# Nanobody designs against a polymer-forming cytoskeletal protein

The target was a polymer-forming cytoskeletal protein from a Gammaproteobacteria bacterium.

Target sequence: MFKRRMLDSAEGASTYIAPTTKITGTLSGKGSYVFCGEMNGDCDIEGPVTLAAGARWKGTLRASDVVVAGRIDGDVIANHRIEVGETAHIAGSLAGRSIAVAEGAVIEGDIKVTNGSSPQEFKEKRNVPVAMKAG

Starting nanobody, numbered sequentially along the chain: EVQLVESGGGLVQTGDSLRLSCAASGSIIIGPPTAWFRQAPGKQRELVARVSDDGSTEYADFAKVRFTISRDTAKQTVYLQMSSLRPEDTAVYYCAVKLLLSTYWGQGTQVTVSS

This is the structural model for those sequences.
């Protein structure tokens, strides 16, 4: 029914960061990224980013869409959608246009739903009253 | 795993109104595209109404005048307000939520409209 990697896009290959990989610094790019290792720093990716179960991130994860199944100490900022899986642990805030959080996830910061604007880095604060589970 | 629960169905008479509700159980779901579908006995499932992540709506022809889809972000609930019900509206009504990894469906709620 589903097939991993058989449908690589003609316009962009997936970037896979293996579990044993550690990156320190700033990452930008386009396309799909799957992080299974460690990241210490910030990213700004035009495309979907998945932080896999067991992966660890310290810093800001900015992307078009974000799936979190691992641990992040920092902020997640998406232009569109954030999906937080049951194994995720987020010590920081989330900002996105739509946000889904599975039962079992731990979130220790604020959840901010944007009103169709891209999240901004210039200290824009937007509070949306929502019922949240925070860890 | 996302579990959706529809409610608000029941047995009513022609001309009555009903409001159906769709909400997630145990999960937090804020803002993704959500749609109502229905399936009458012996028929294929058909779209009734859809609300997108930007709040825009789309309706099937039979629903444009009589039905309204809306989202209450604070309650994390999507509604289908049905007015001027007719016997041909008798069906099981399902909500569906489109997430990044999958589309999730509720178990459905029965609406029965008698003459």
């Amino acid at each position: 029914m589903f097939k991993r990697r058989m449908l690589d896009s003609a316009e962009g290959a997936s970037t896979y960061i293996a579990p044993t990989t550690k990156i320190t610094g700033t990452l930008s790019g386009k396309g799909s990224y799957v992080f299974c290792g460690e990241m210490n720093g910030d990213c700004d990716i035009e495309g979907p980013v998945t932080l896999a179960a067991g992966a660890r991130w310290k810093g800001t994860l900015r992307a078009s869409d974000v799936v979190v199944a691992g641990r992040i100490d920092g902020d997640v900022i998406a232009n569109h959608r954030i999906e937080v899986g049951e194994t995720a642990h987020i010590a920081g805030s989330l900002a996105g246009r739509s946000i889904a959080v599975a039962e079992g996830a731990v979130i220790e910061g604020d959840i901010k739903v944007t009103n169709g604007s891209s999240p901004q880095e210039f200290k824009e604060k937007r509070n949306v009253p929502v019922a949240m589970k925070a860890g | 795993e996302v579990q959706l629960v529809e409610s608000g169905g029941g047995l009513v008479q022609t001309g009555d109104s009903l409001r159906l509700s769709c909400a997630a159980s145990g999960s937090i779901i804020i803002g993704p595209p959500t749609a109502w579908f229905r399936q009458a006995p012996g028929k294929q499932r058909e779209l009734v109404a859809r609300v997108s992540d930007d709040g825009s709506t789309e309706y099937a022809d039979f629903a444009k005048v009589r039905f309204t889809i809306s989202r209450d972000t604070a309650k994390q609930t999507v509604y289908l307000q049905m007015s001027s019900l007719r016997p041909e509206d008798t069906a099981v009504y399902y909500c569906a939520v489109k997430l990044l990894l999958s589309t999730y469906w509720g178990q459905g709620t029965q609406v029965t409209v008698s003459s």

Every structure and outcome here was computed, with each design judged at its predicted interface, and nothing was measured.

## Phenylalanine for Ile30, isoleucine for Leu99

The first design put phenylalanine in place of Ile30 in CDR1 and isoleucine in place of Leu99 in CDR3. Neither had dependable contacts, since the starting nanobody could not be placed reliably. The design scored below the start, which remained the parent. It too lacked a settled pose, so no contacts explained the difference.

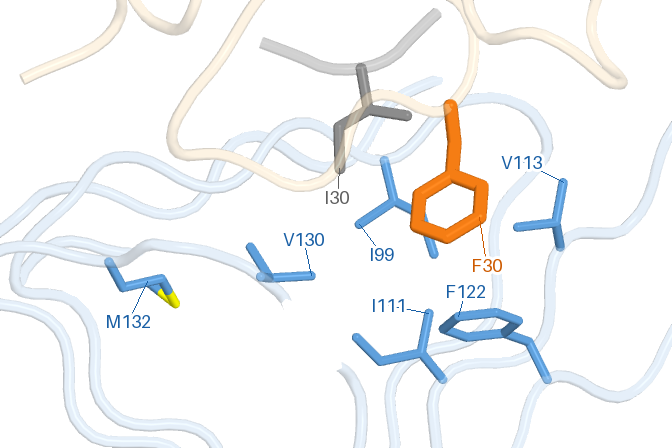
Phenylalanine for Ile30 near target Ile99 and Val113, with the old side chain gray, the new one orange and target residues blue. Here and below, any dashes link polar atoms that lie close in one sampled model; some don't hold up in repeat predictions, and the text doesn't count them.

## Phenylalanine for Pro32

Phenylalanine replaced Pro32, another CDR1 residue without a known partner. This swap was predicted to boost binding greatly and gave the new parent. The ring lay against target Arg81, Ser98, Ile99 and Ala100, probably anchoring the loop across two strands. Removing proline may also have freed the backbone.

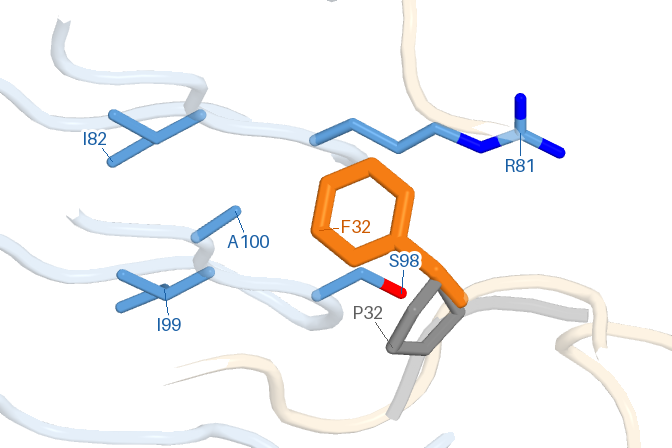
Phenylalanine for Pro32 beside target Arg81, Ser98 and Ala100.

## Tyrosines for Gly26 and Asp53

Tyrosine replaced both Gly26, which grazed target Glu103, and Asp53 in CDR2, which formed a salt bridge with target Arg81. The design came out far behind in the prediction. No reliable pose remained; losing the charge pair or glycine's flexibility could have been responsible.

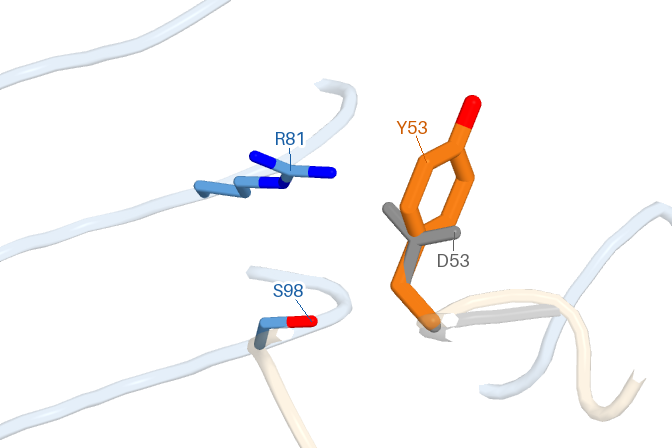
Tyrosine for Asp53, overlaid on the parent's pose near target Arg81 and Ser98.

## Glutamine for Gly31, isoleucine for Leu100

Glutamine replaced Gly31, whose backbone hydrogen-bonded to target Ser98. Isoleucine replaced Leu100, which touched target Val67, Arg81 and Glu83, bonding to the last through its backbone. The pair was predicted to be beneficial and was carried forward.

The old contacts at both positions survived. Gln31 added hydrogen bonds to target Asn115 and the Arg97 backbone, while Ile100 also reached target Ile82. Either gain may have offset the loss of the binder's Asp53 salt bridge.

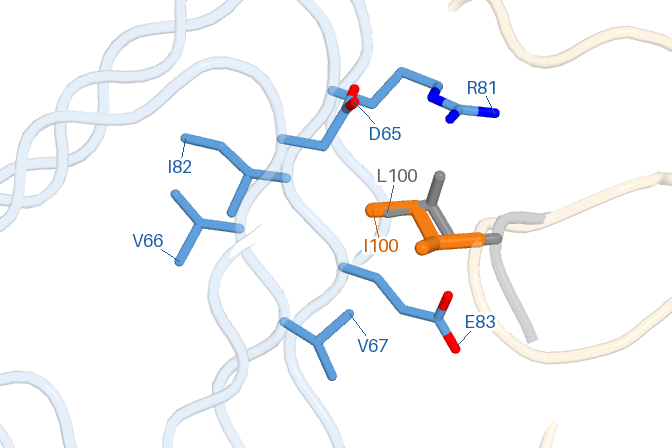
Isoleucine for Leu100 among target Val67, Arg81, Ile82 and Glu83.

## Valine for Ile30, phenylalanine for Leu101

Valine replaced Ile30, which paired backbones with target Ile99 and touched target Val113. Phenylalanine replaced Leu101, which met target Val67 and made a backbone hydrogen bond to target Glu83. The design scored far below the parent.

Val30 kept its partners, but Phe101 lost the Glu83 bond, perhaps because its ring displaced the loop. The binder's Glu1 and Asp53 also lost hydrogen bonds, although the Asp53 salt bridge returned.

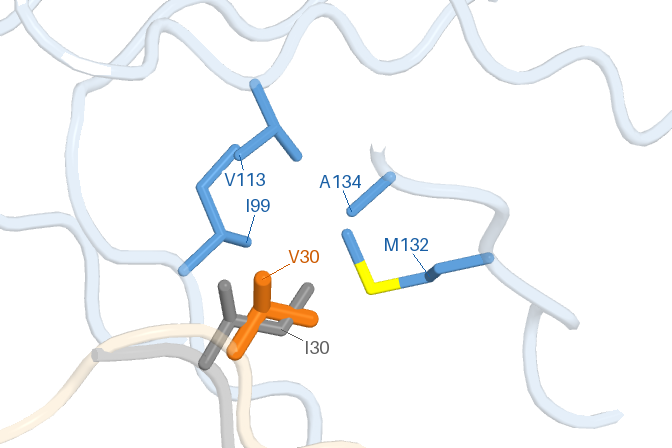
Valine for Ile30 beside target Ile99 and Val113.

## Tyrosine for Ser27, arginine for Leu101

Tyrosine replaced Ser27, which only brushed target Val101, Ala102 and Glu103. Arginine replaced Leu101, beside target Val67 and Glu83. Predicted to bind more tightly, this design became the parent.

Tyr27 covered target Ala100, Val101 and Ala102, and Arg101 added a salt bridge to target Glu83. The pose shifted: the binder's Gly26 paired backbones with target Glu103, while Pro33 and Asp53 engaged target Arg81. Nonpolar burial and charge pairing may both have helped.

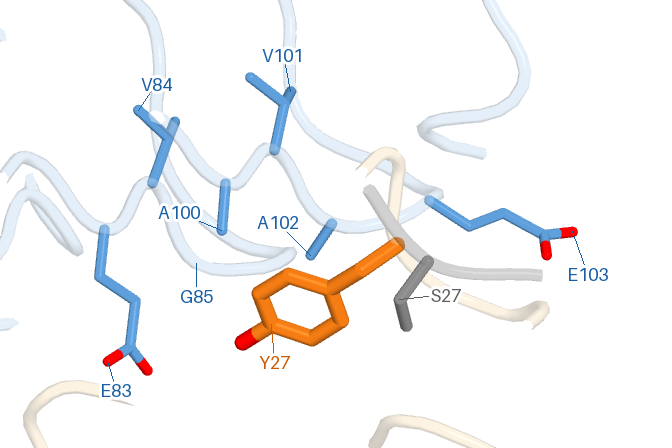
Tyrosine for Ser27 beside target Ala100, Val101 and Ala102.

## Methionine for Phe32, leucine for Ile100

Methionine replaced Phe32, which spanned target Arg81 and Ser98 to Ala100. Leucine replaced Ile100, which rested on target Val67 and Arg81 to Glu83. Together they were predicted to be strongly deleterious.

Met32 kept the same neighbors, though a flexible chain may fit them less snugly than a ring. Leu100 traded packing against target Ile82 and Glu83 for Asp65, and the binder's Asp53 lost its bond to target His80.

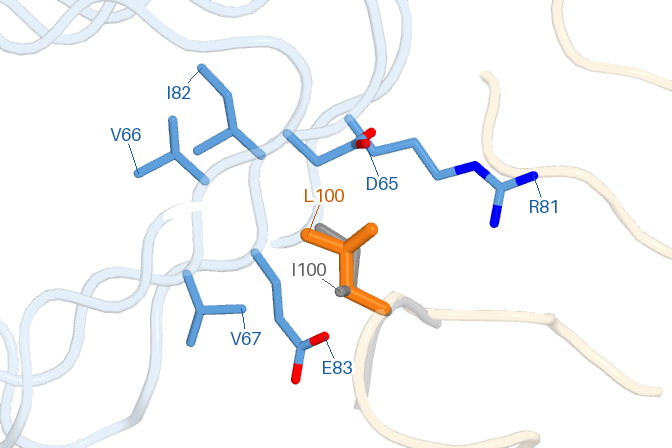
Leucine for Ile100 among target Asp65, Val67 and Ile82.

## Tyrosine for Ile28, aspartate for Pro33

Tyrosine replaced Ile28, whose backbone paired with target Val101, and aspartate replaced Pro33, which leaned on target Arg81. The design fell far behind the parent in the prediction. It could not be placed reliably, despite offering an acid near Arg81. Either swap may have disturbed the shape of CDR1.

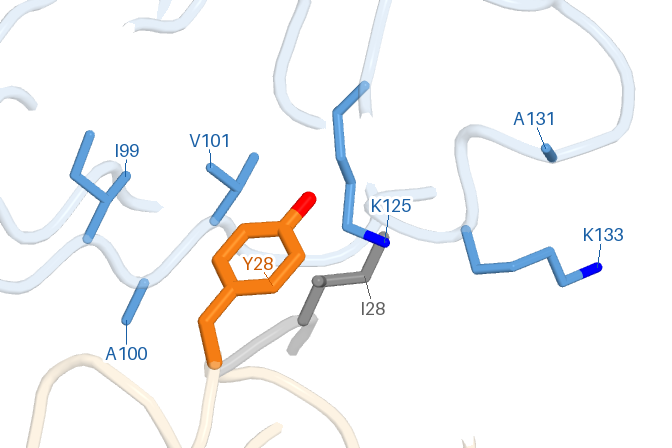
Tyrosine for Ile28, overlaid on the parent's pose near target Ile99 and Val101.

## Valine for Tyr27, histidine for Ile100

Valine replaced Tyr27, which covered target Ala100 to Ala102, and histidine replaced Ile100, beside target Val67 and Ile82. Predicted binding was much weaker, and no settled pose emerged. Shrinking one hydrophobic contact while making another polar plausibly loosened both loops.

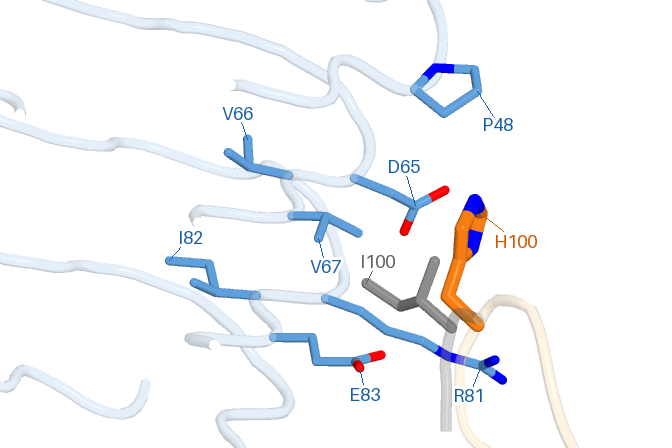
Histidine for Ile100, overlaid on the parent's pose near target Val67 and Ile82.

## Leucine for Phe32, serine for Pro33

Leucine replaced Phe32 and serine replaced Pro33, both neighbors of target Arg81. The design scored far below the parent. Leu32 reached only target Ser98 and Ala100, Ser33 held no lasting contact, and the binder's Asp53 salt bridge disappeared. Leaving Arg81 uncovered was a likely cost.

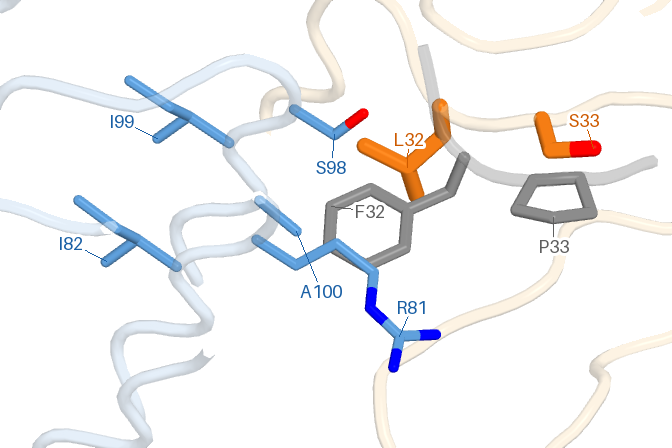
Leucine for Phe32 and serine for Pro33 near target Arg81, Ser98 and Ala100.

## Histidine for Phe32

Histidine alone replaced Phe32, the ring bridging target Arg81 and Ser98 to Ala100. The swap was predicted to diminish binding sharply. His32 kept the latter stretch but lost Arg81, suggesting that a smaller, more polar ring could not do phenylalanine's job.

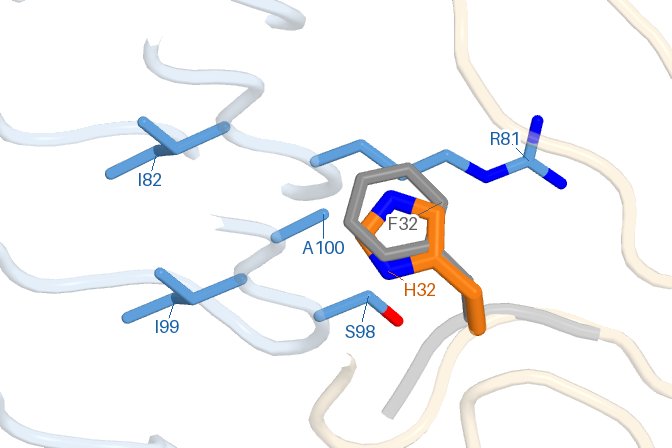
Histidine for Phe32, with the old binder overlaid on the new pose, near target Arg81 and Ser98 to Ala100.

## Phenylalanine for Ile29, serine for Leu99

Phenylalanine replaced Ile29, which skimmed target Ile99 and Ala100. Serine replaced the binder's Leu99, which lay against target Glu83 and Ala100. This design came out far behind in the prediction.

Phe29 met target Ala100 and Ser99 hydrogen-bonded to target Glu83. These gains apparently did not repay the loss of leucine's packing and of the bonds from the binder's Asp53 to target His80 and Arg81.

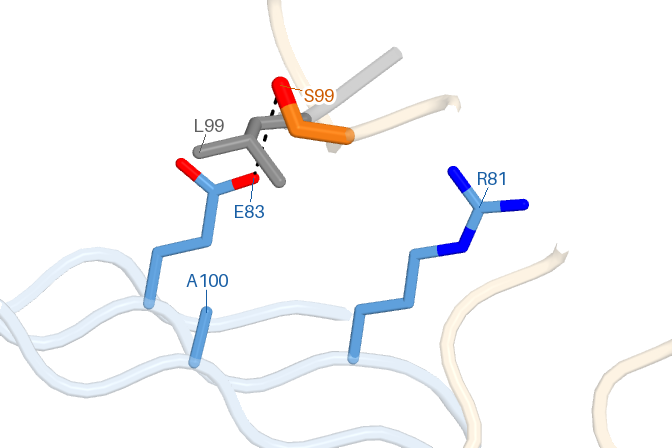
Serine for Leu99 near target Arg81, Glu83 and Ala100.

## Phenylalanine for Tyr27, lysine for Arg101

Phenylalanine replaced Tyr27, over target Ala100 to Ala102, and lysine replaced Arg101, the salt-bridge partner of target Glu83. Conservative as they were, the swaps were predicted to be highly deleterious. With no reliable pose, the roles of the missing hydroxyl and guanidinium groups could not be separated.

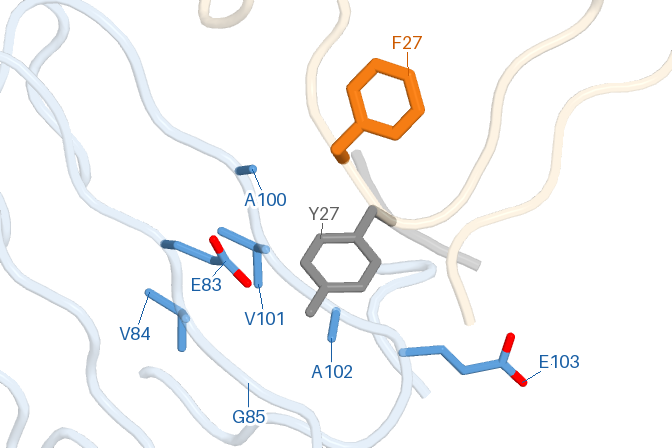
Phenylalanine for Tyr27, overlaid on the parent's pose near target Glu83 and Ala100 to Ala102.

## Leucines for Ile100 and Arg101

Leucine replaced both Ile100 and Arg101, each in contact with target Val67 and Glu83. The design scored below the parent. Both backbone bonds to Glu83 held, but the salt bridge vanished and Leu100 touched target Asp65 instead of Ile82. Either difference could have accounted for the drop.

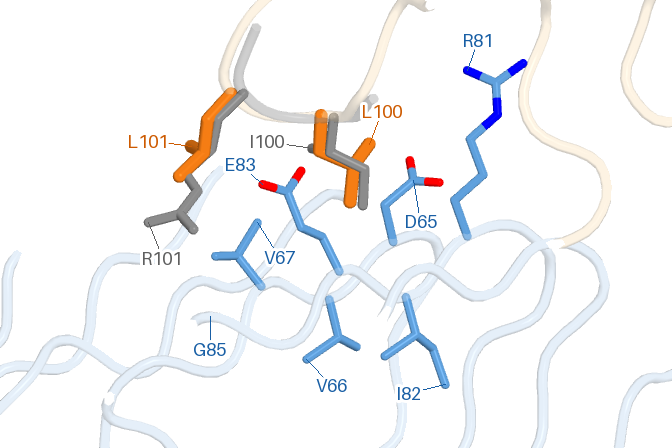
Leucines for Ile100 and Arg101 beside target Val67, Ile82 and Glu83.

## Leucine for Ile30, lysine for Arg101

Leucine replaced Ile30, next to target Ile99 and Val113, and lysine replaced Arg101, paired with target Glu83. The design was predicted to bind much more weakly.

Leu30 kept its partners, but the pose shifted. Lys101 made no salt bridge, and the binder's Asp53 lost its own. Positive charge alone seemed insufficient, perhaps because lysine lacks arginine's reach and forked tip.

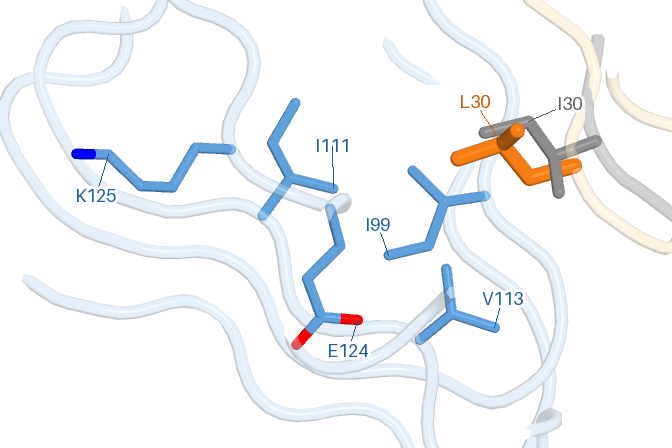
Leucine for Ile30 beside target Ile99, Ile111 and Val113.

## Glutamate for Tyr27

Glutamate alone replaced Tyr27, which covered target Ala100 to Ala102. The swap was predicted to be strongly deleterious. Glu27 touched only Ala102, and the binder's Gly26 lost its backbone pairing with target Glu103. An acid probably suited neither this nonpolar patch nor the glutamates around it.

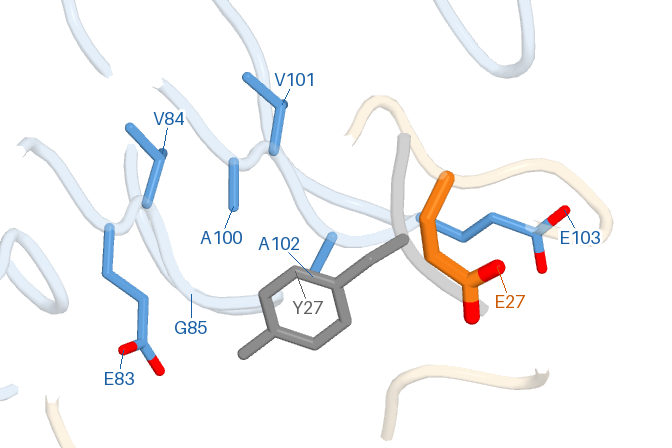
Glutamate for Tyr27 near target Glu83, Ala102 and Glu103.

## Valine for Ile30, leucine for Ile100

Valine replaced Ile30, beside target Ile99 and Val113, and leucine replaced Ile100, beside target Val67 and Arg81 to Glu83. The design scored far below the parent.

Val30 kept its contacts, and Tyr27 gained a hydrogen bond to target Glu83, but Leu100 again exchanged target Ile82 for Asp65. Isoleucine's shape may have fitted better at either position, though the contacts hardly explained so large a drop.

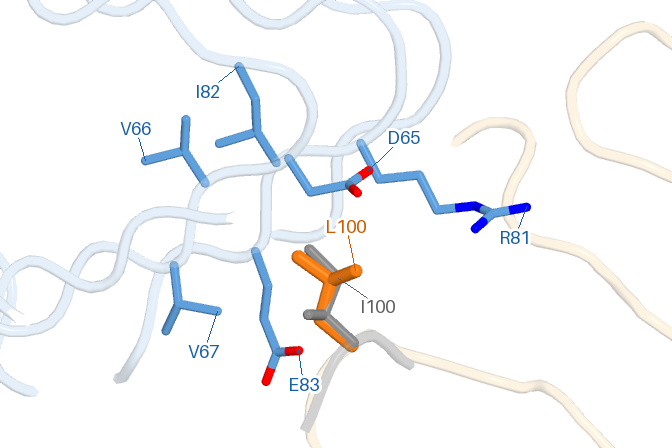
Leucine for Ile100 near target Asp65, Ile82 and Glu83.

## What the predictions favored

The best design was the sixth, carrying Tyr27, Gln31, Phe32, Ile100 and Arg101. It scored far above the start and had a confidently predicted interface.

Final sequence: EVQLVESGGGLVQTGDSLRLSCAASGYIIIQFPTAWFRQAPGKQRELVARVSDDGSTEYADFAKVRFTISRDTAKQTVYLQMSSLRPEDTAVYYCAVKLIRSTYWGQGTQVTVSS

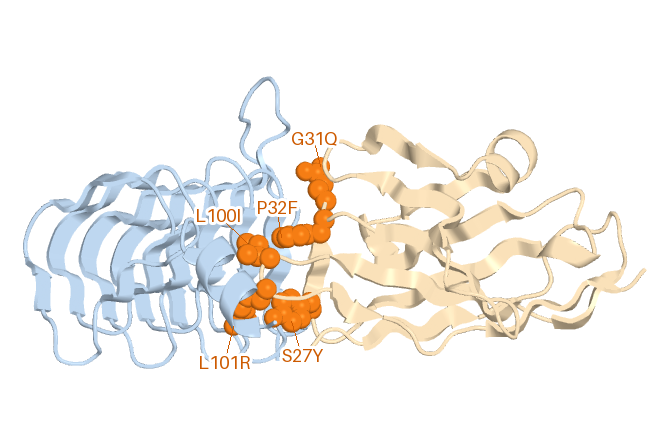
The whole final complex, with the target pale blue, the binder pale orange and side chains differing from the start as orange spheres.

The predictions favored a CDR1 running alongside a target strand, with Gly26, Ile28 and Ile30 pairing backbones with target Glu103, Val101 and Ile99, and Gln31 bonding to target Arg97 and Ser98. Two large rings covered this stretch: Tyr27 over target Ala100 to Ala102, and Phe32 reaching across to target Arg81. Single swaps supported these two positions most directly.

On the neighboring strand, the predictions favored hydrophobic Leu99 and β-branched Ile100 in CDR3, the latter reaching target Val67 and Ile82, with Arg101 pairing with target Glu83. Pro33 and the acidic Asp53 flanked target Arg81. Evidence for these positions came only from combined swaps.

The clearest things to avoid were an acid at binder position 27 and a small polar ring at 32. Even mild substitutions, such as valine or leucine at 30, leucine at 100 and lysine at 101, appeared only in designs that scored below their parent, suggesting that side-chain shape mattered as well as chemical class.